Scientist: The target is the ATP synthase epsilon chain from Clostridiaceae: MATKFRLQVITPNKAFLDEEVEKAVIRTTQGDIAILHDHIALVAPLKIGQFTVINSKNKRFATIAGGFVHVDLDKTVVITEAAEWQEEIDLERAVEAKKRAEERLEKRRMEVDTLRAEMSLQRALNRIELAEKK

The starting binder is a nanobody: QVQLVESGGGLVQPGGSLRLSCAASRSLSSFYGTGWYRQAPGKERESVASHWMYDVTFYADSVKGRFTISRDNAKNTVYLQMNSLKPEDTAVYYCTTYDGPYSEQSWGQGTQVTVSS

The two are predicted to dock like this:
Amino acid sequence: MATKFRLQVITPNKAFLDEEVEKAVIRTTQGDIAILHDHIALVAPLKIGQFTVINSKNKRFATIAGGFVHVDLDKTVVITEAAEWQEEIDLERAVEAKKRAEERLEKRRMEVDTLRAEMSLQRALNRIELAEKK
Amino acid sequence: QVQLVESGGGLVQPGGSLRLSCAASRSLSSFYGTGWYRQAPGKERESVASHWMYDVTFYADSVKGRFTISRDNAKNTVYLQMNSLKPEDTAVYYCTTYDGPYSEQSWGQGTQVTVSS
């Protein structure tokens, strides 16, 4: 029996997740961290990457499109522009998104928009990787 | 680069109130979050309050119920309303923005708050 903490994942469209969970693994820009009920408080920037939620014997996998995590004694909140559960990912559309991002990078690599194009590509690659693990 | 300018600090008696302001050179909606930190002499800088996208807010335990973070998007200004001030709230207060996961946090120069009889 493991102690739980409140975990929220908030996107522009909805609260993607708001549950009591035992453990979360999230990819920060400084490395992956495991969050449990006794984790010290922190604010960390997030990579575009995978997110694992563990409750009892269930593991659920999602993509997180970057953002920030705020860990506090009462709750942990992930603030991100997009999140998708593994089973929601349409692989064919993710591959198309990858192709579009690659085309934008080719046309704009010397321009101000390069960071946004790189983030779009990383989001598409992350979605493809997770979908292919099924 | 974001410029942040704090104002509203000063000397106040215990139990008093102050409202800090932080004017940003860029739209507040372009940040993941904004916040206030403070640093007392001889202590590490600590988070006081933050306001994030989608109206998520956080407060340090030592200020809950006494301080309120808010913002006026039309004025690109973040506020910290500080009520029931105590001598231990004496510090330099810094405004900060969380610009993005691959960008450094932006910081203001700070404003002094002194709570003393």

Numbering each chain sequentially, rather than by an antibody scheme, where do they meet?

Colleague: Mostly on the target's strands and adjoining loops. The binder's Tyr32 in CDR1, Trp52 in CDR2 and Tyr98 in CDR3 gather around target Phe68, and CDR2 also covers target Ile10, His70, Val77 and Ile79. Every structure and effect on binding here comes from computation, not experiment.

Scientist: Binder Phe58, in CDR2, rests against target His70 and Val77. What happens with leucine in place of Phe58?

Colleague: Predicted affinity is far lower, and the candidate has no reliable placement on the target. Leucine is hydrophobic too, but may not replace the ring's broad surface.

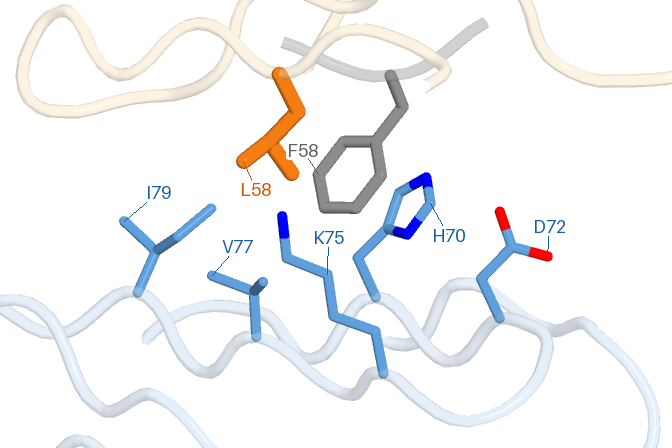
Leucine (orange) in place of binder Phe58 (gray), with target His70, Asp72, Lys75, Val77 and Ile79 in blue. Each close-up shows one of several predicted models, with close polar atoms joined by dashes; a bond that most other predictions lack is treated as absent in the text.

Scientist: And histidine in place of Tyr32, which touches target Gly67 and Phe68?

Colleague: That is a much poorer predicted binder, again without a dependable pose. A smaller, more polar ring probably suits this largely nonpolar patch badly.

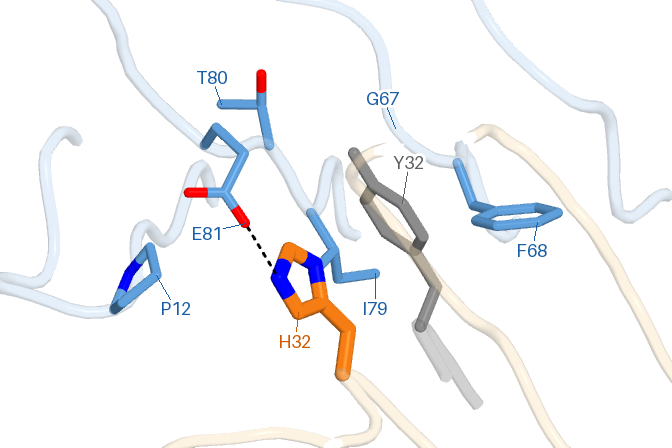
Histidine in place of Tyr32, near target Gly67, Phe68, Ile79 and Glu81.

Scientist: In CDR3, Tyr102 meets target Thr29 and Met119. What about phenylalanine in place of Tyr102?

Colleague: It outperforms the start in silico and becomes the working design. The binder shifts, leaving Phe102 without a consistent partner. Its Tyr32 gains target Ile79 and Thr80, and its Ser50 hydrogen-bonds to target His70, while its Tyr54 loses target Thr11, Pro12 and Ile79. The benefit may come from this repositioning.

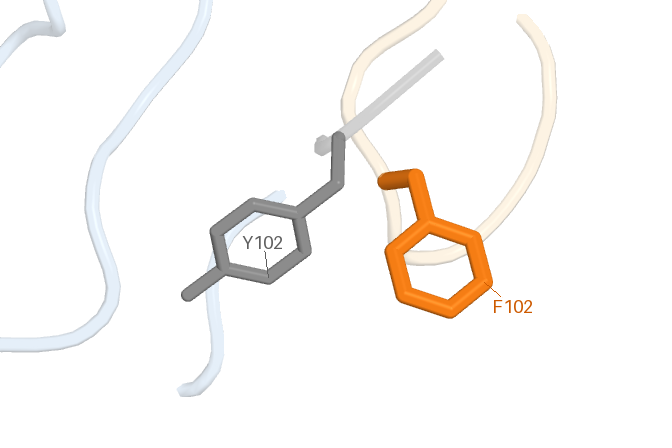
Phenylalanine in place of Tyr102, with the old binder laid onto the new pose.

Scientist: Gly100, also in CDR3, has no lasting target contact. How does leucine in place of Gly100 fare?

Colleague: It underperforms badly in silico. Leucine reaches target Gly67, Phe68, Thr80 and Glu81, but binder Tyr32, though gaining target Pro12, loses Gly67, Thr80 and a hydrogen bond to Glu81. The two side chains seem to compete for one patch.

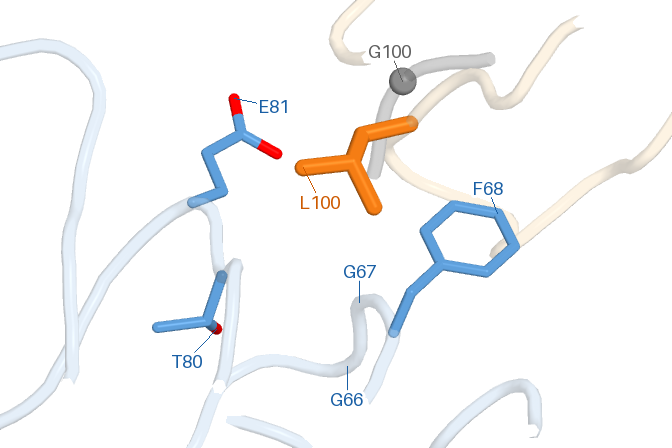
Leucine in place of Gly100, with target Gly67, Phe68, Thr80 and Glu81.

Scientist: Its neighbour Asp99 only grazes target Phe68. What does alanine in place of Asp99 do?

Colleague: Predicted affinity is much lower. Alanine makes no stable contact, and the binder moves. Its Tyr54 regains target Thr11 and Pro12, but its Ser50 and Trp52 lose hydrogen bonds to target His70, and its Met53 leaves target Ile10. Position 99 may act indirectly, through the shape of CDR3.

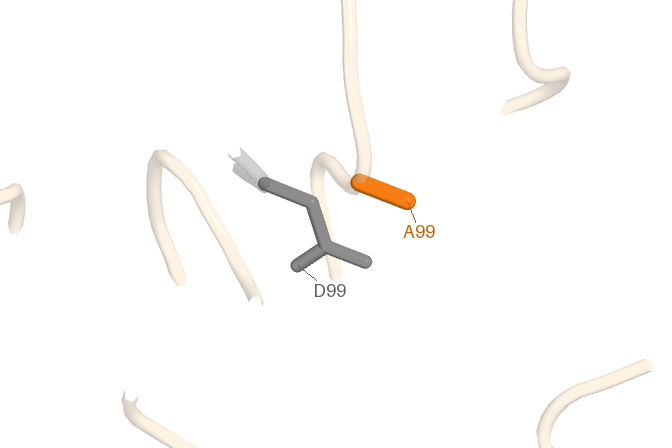
Alanine in place of Asp99 in the binder.

Scientist: Ser103 in CDR3 lies against target Gly67 and Phe68 and hydrogen-bonds to the backbone of Leu46 and Gly67. What about alanine in place of Ser103?

Colleague: This is a better predicted binder, so Ala103 joins Phe102 in the working design. Alanine gives up those bonds and nestles against target Pro45 and Phe68. A methyl group plausibly suits these nonpolar neighbours better than a hydroxyl, which must shed water to be buried.

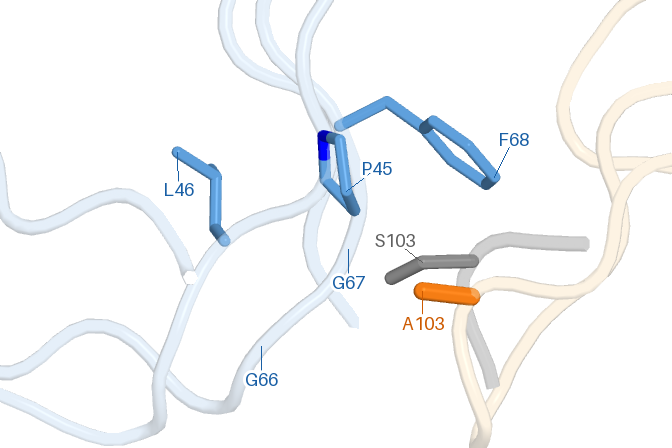
Alanine in place of Ser103, with target Pro45, Leu46, Gly67 and Phe68.

Scientist: And arginine in place of Asp99, where the aspartate still just brushes target Phe68?

Colleague: The candidate falls far behind in silico, with no trustworthy pose. A long, positive side chain might disturb the loop, though there are no contacts to confirm it.

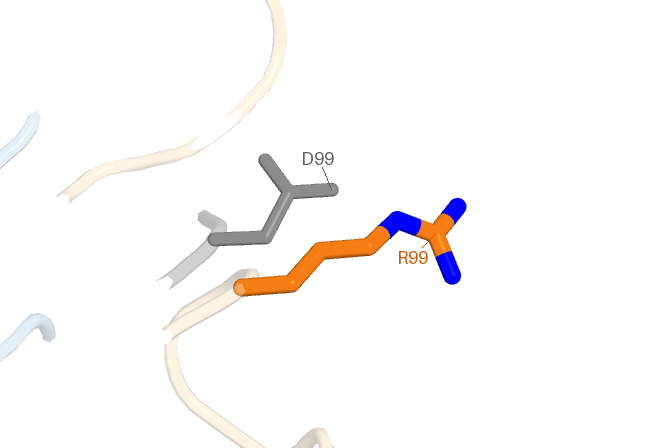
Arginine in place of Asp99 in the binder.

Scientist: Binder Phe58 now spans target His70, Asp72, Lys75, Thr76 and Val77. What comes of asparagine in place of Phe58?

Colleague: A far poorer predicted binder, whose position on the target is uncertain. A short polar amide probably cannot cover the strand surface as the ring does.

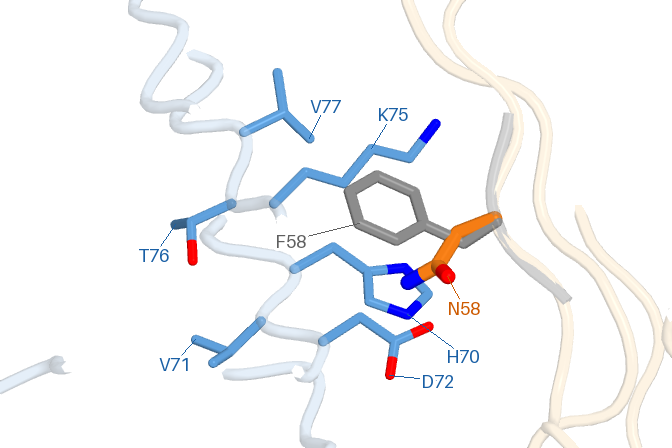
Asparagine in place of Phe58, laid onto the earlier pose, with target His70, Asp72, Lys75 and Val77.

Scientist: Ser50 in CDR2 hydrogen-bonds to target His70. How about threonine in place of Ser50?

Colleague: Predicted affinity is higher, and the working design takes up Thr50. It presses against target His70 instead of hydrogen-bonding, while binder Phe58 loses target Thr76. The added methyl group may fill space beside the histidine ring.

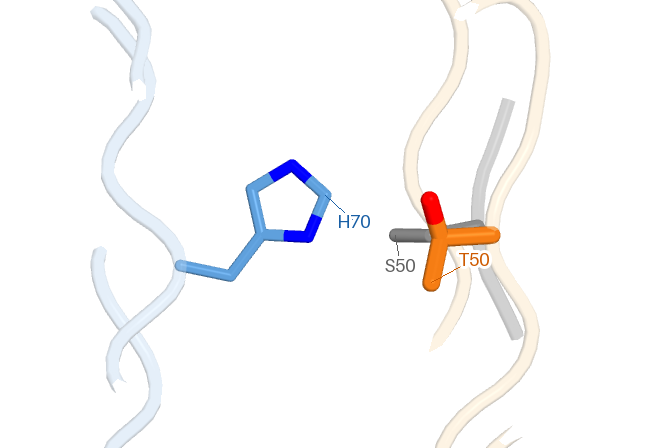
Threonine in place of Ser50, with target His70.

Scientist: Binder Phe102 by now leans on the target's helical Leu115, Arg116 and Met119. What about tryptophan in place of Phe102?

Colleague: Predicted affinity is about the same, so phenylalanine stays. Tryptophan keeps target Leu115 and Arg116 but loses Met119, suggesting that the extra bulk finds nothing useful to fill.

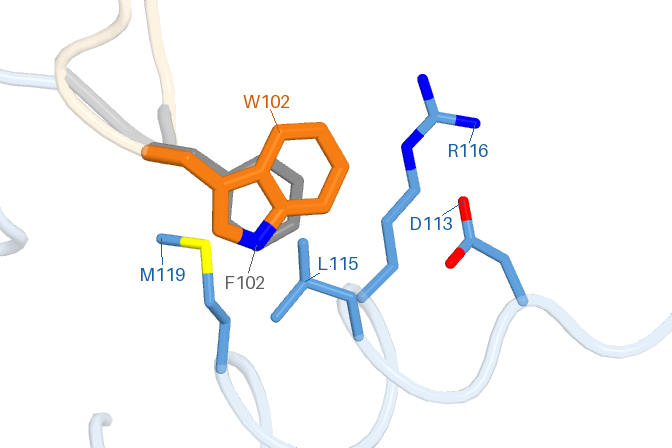
Tryptophan in place of Phe102, with target Asp113, Leu115, Arg116 and Met119.

Scientist: Tyr54 in CDR2 touches target Ile10 and Lys14 and hydrogen-bonds to the backbone of Thr11, Pro12 and Lys14. What happens with leucine in place of Tyr54?

Colleague: The two perform about equally in silico, and tyrosine remains. Leucine still meets target Ile10 and Lys14 without the hydrogen bonds, so nonpolar contact may be what counts here.

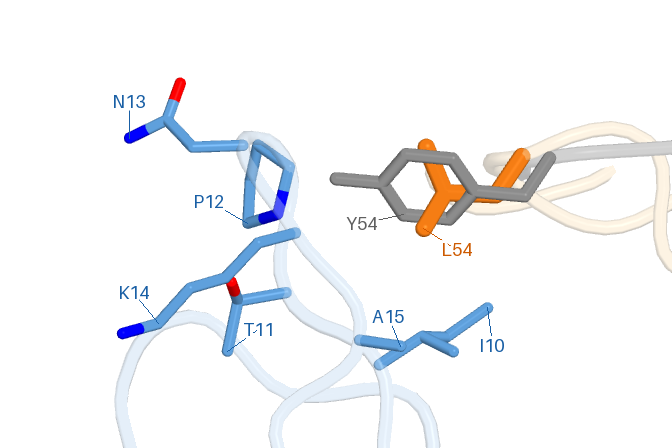
Leucine in place of Tyr54, with target Ile10 through Ala15.

Scientist: What does leucine in place of Phe58 do in this working design, where the ring covers target His70, Asp72, Lys75 and Val77?

Colleague: It underperforms in silico, though less severely than before. Leucine holds those contacts except target Asp72, which gains a salt bridge to the binder's framework Lys64. That apparently does not make up for the missing ring.

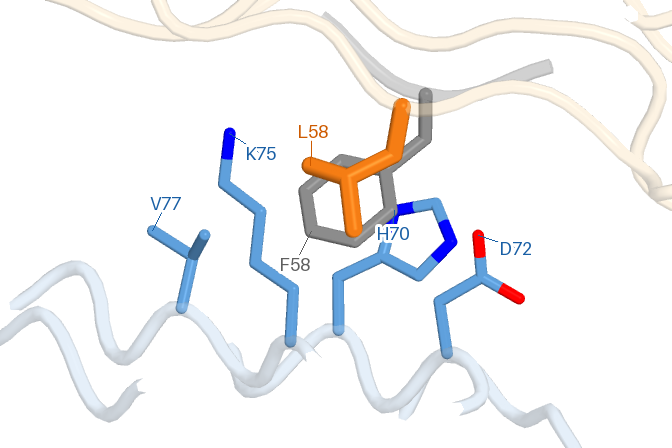
Leucine in place of Phe58, with target His70, Asp72, Lys75 and Val77.

Scientist: Thr57 in CDR2 hydrogen-bonds through its backbone to target Lys75. And with leucine in place of Thr57?

Colleague: Predicted affinity hardly moves, and the edit is not kept. The bond persists, presumably because it needs no particular side chain.

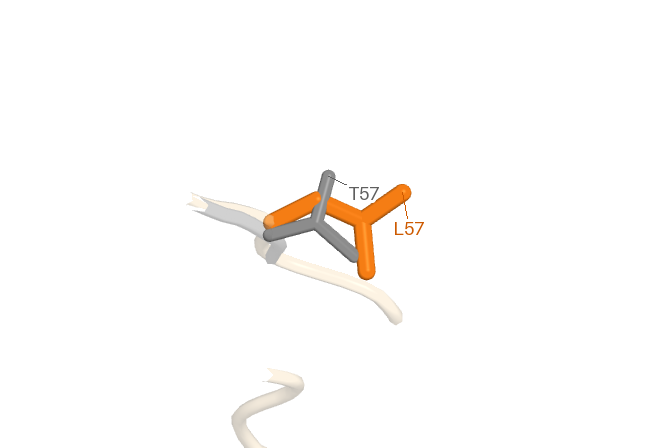
Leucine in place of Thr57 in the binder.

Scientist: What about glycine in place of Asp99, with its glancing contact to target Phe68?

Colleague: It is a comparable predicted binder, so aspartate stays. Glycine also skims Phe68, and binder Pro101 gains a backbone-to-backbone hydrogen bond with target Gly67. The negative charge thus seems dispensable here. Aspartate and glycine both tolerate turn shapes that alanine and arginine favor less, which could explain the pattern, although those edits belong to earlier working designs.

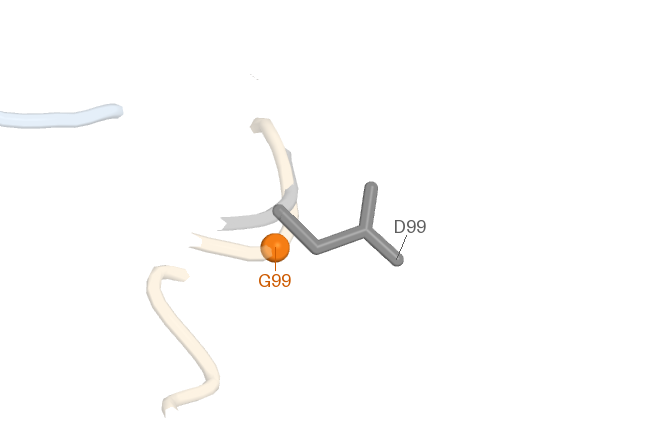
Glycine in place of Asp99 in the binder.

Scientist: Binder Trp52 contacts target Val43, Phe68, His70, Val77 and Ile79, and hydrogen-bonds to His70. How does lysine in place of Trp52 fare?

Colleague: Predicted affinity is far lower, and no convincing pose emerges. A slender, charged chain is probably a poor substitute for a broad ring on this hydrophobic surface.

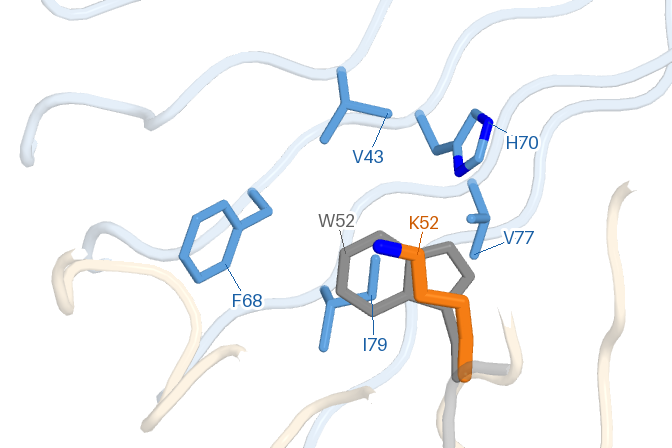
Lysine in place of Trp52, laid onto the earlier pose, with target Val43, Phe68, His70, Val77 and Ile79.

Scientist: Binder Tyr32 sits against target Gly67, Phe68, Ile79 and Thr80, hydrogen-bonding to both backbone and side chain of Glu81. What about phenylalanine in place of Tyr32?

Colleague: It roughly ties in silico, and tyrosine is retained. Phenylalanine loses the hydrogen bonds and Phe68, but touches target Pro12, Gly67, Ile79, Thr80 and Glu81. Taken with the histidine result, this suggests that the six-membered ring matters more than the hydroxyl.

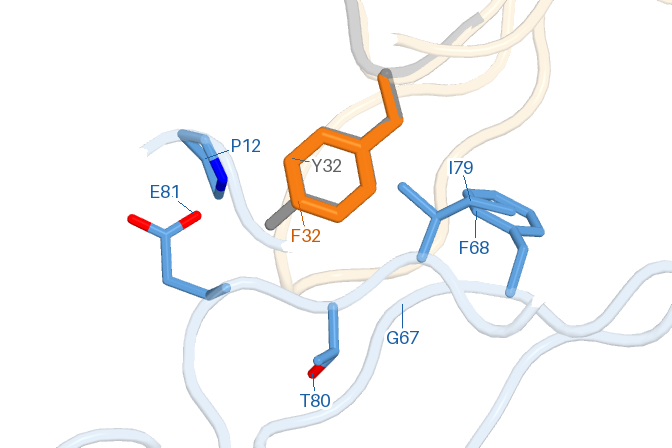
Phenylalanine in place of Tyr32, with target Pro12, Gly67, Phe68, Ile79, Thr80 and Glu81.

Scientist: Which design comes out best overall?

Colleague: The one combining Thr50, Phe102 and Ala103, a far better predicted binder than the start, with a confidently modelled interface: QVQLVESGGGLVQPGGSLRLSCAASRSLSSFYGTGWYRQAPGKERESVATHWMYDVTFYADSVKGRFTISRDNAKNTVYLQMNSLKPEDTAVYYCTTYDGPFAEQSWGQGTQVTVSS

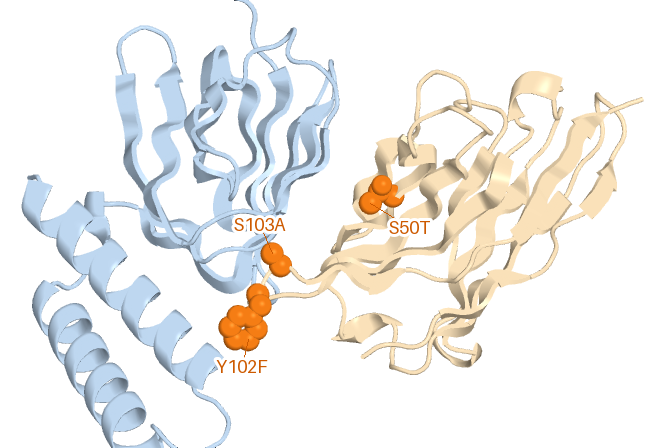
The whole final complex, target pale blue and binder pale orange, with side chains that differ from the start as orange spheres.

Scientist: So what does this target want from a binder?

Colleague: The predictions favor aromatic rings across its strands and adjoining loop: binder Trp52 over target Val43, Phe68, His70, Val77 and Ile79, binder Phe58 over target His70 and Val77, and tyrosine or phenylalanine at binder position 32 beside target Gly67 and Ile79.

Around those, they favor small side chains bearing methyl groups, with binder Thr50 against target His70 and binder Ala103 against target Pro45 and Phe68. Binder position 102 accepts phenylalanine or tryptophan at the target's helix, position 54 tyrosine or leucine, and position 57 threonine or leucine. Several side-chain hydrogen bonds appear expendable when nonpolar contact remains.

In the binder, the predictions argue against histidine at 32, lysine at 52, and leucine or asparagine at 58. They also disfavor leucine at 100 and alanine or arginine at 99, where residues that scarcely meet the target may still decide how the rest of the binder sits.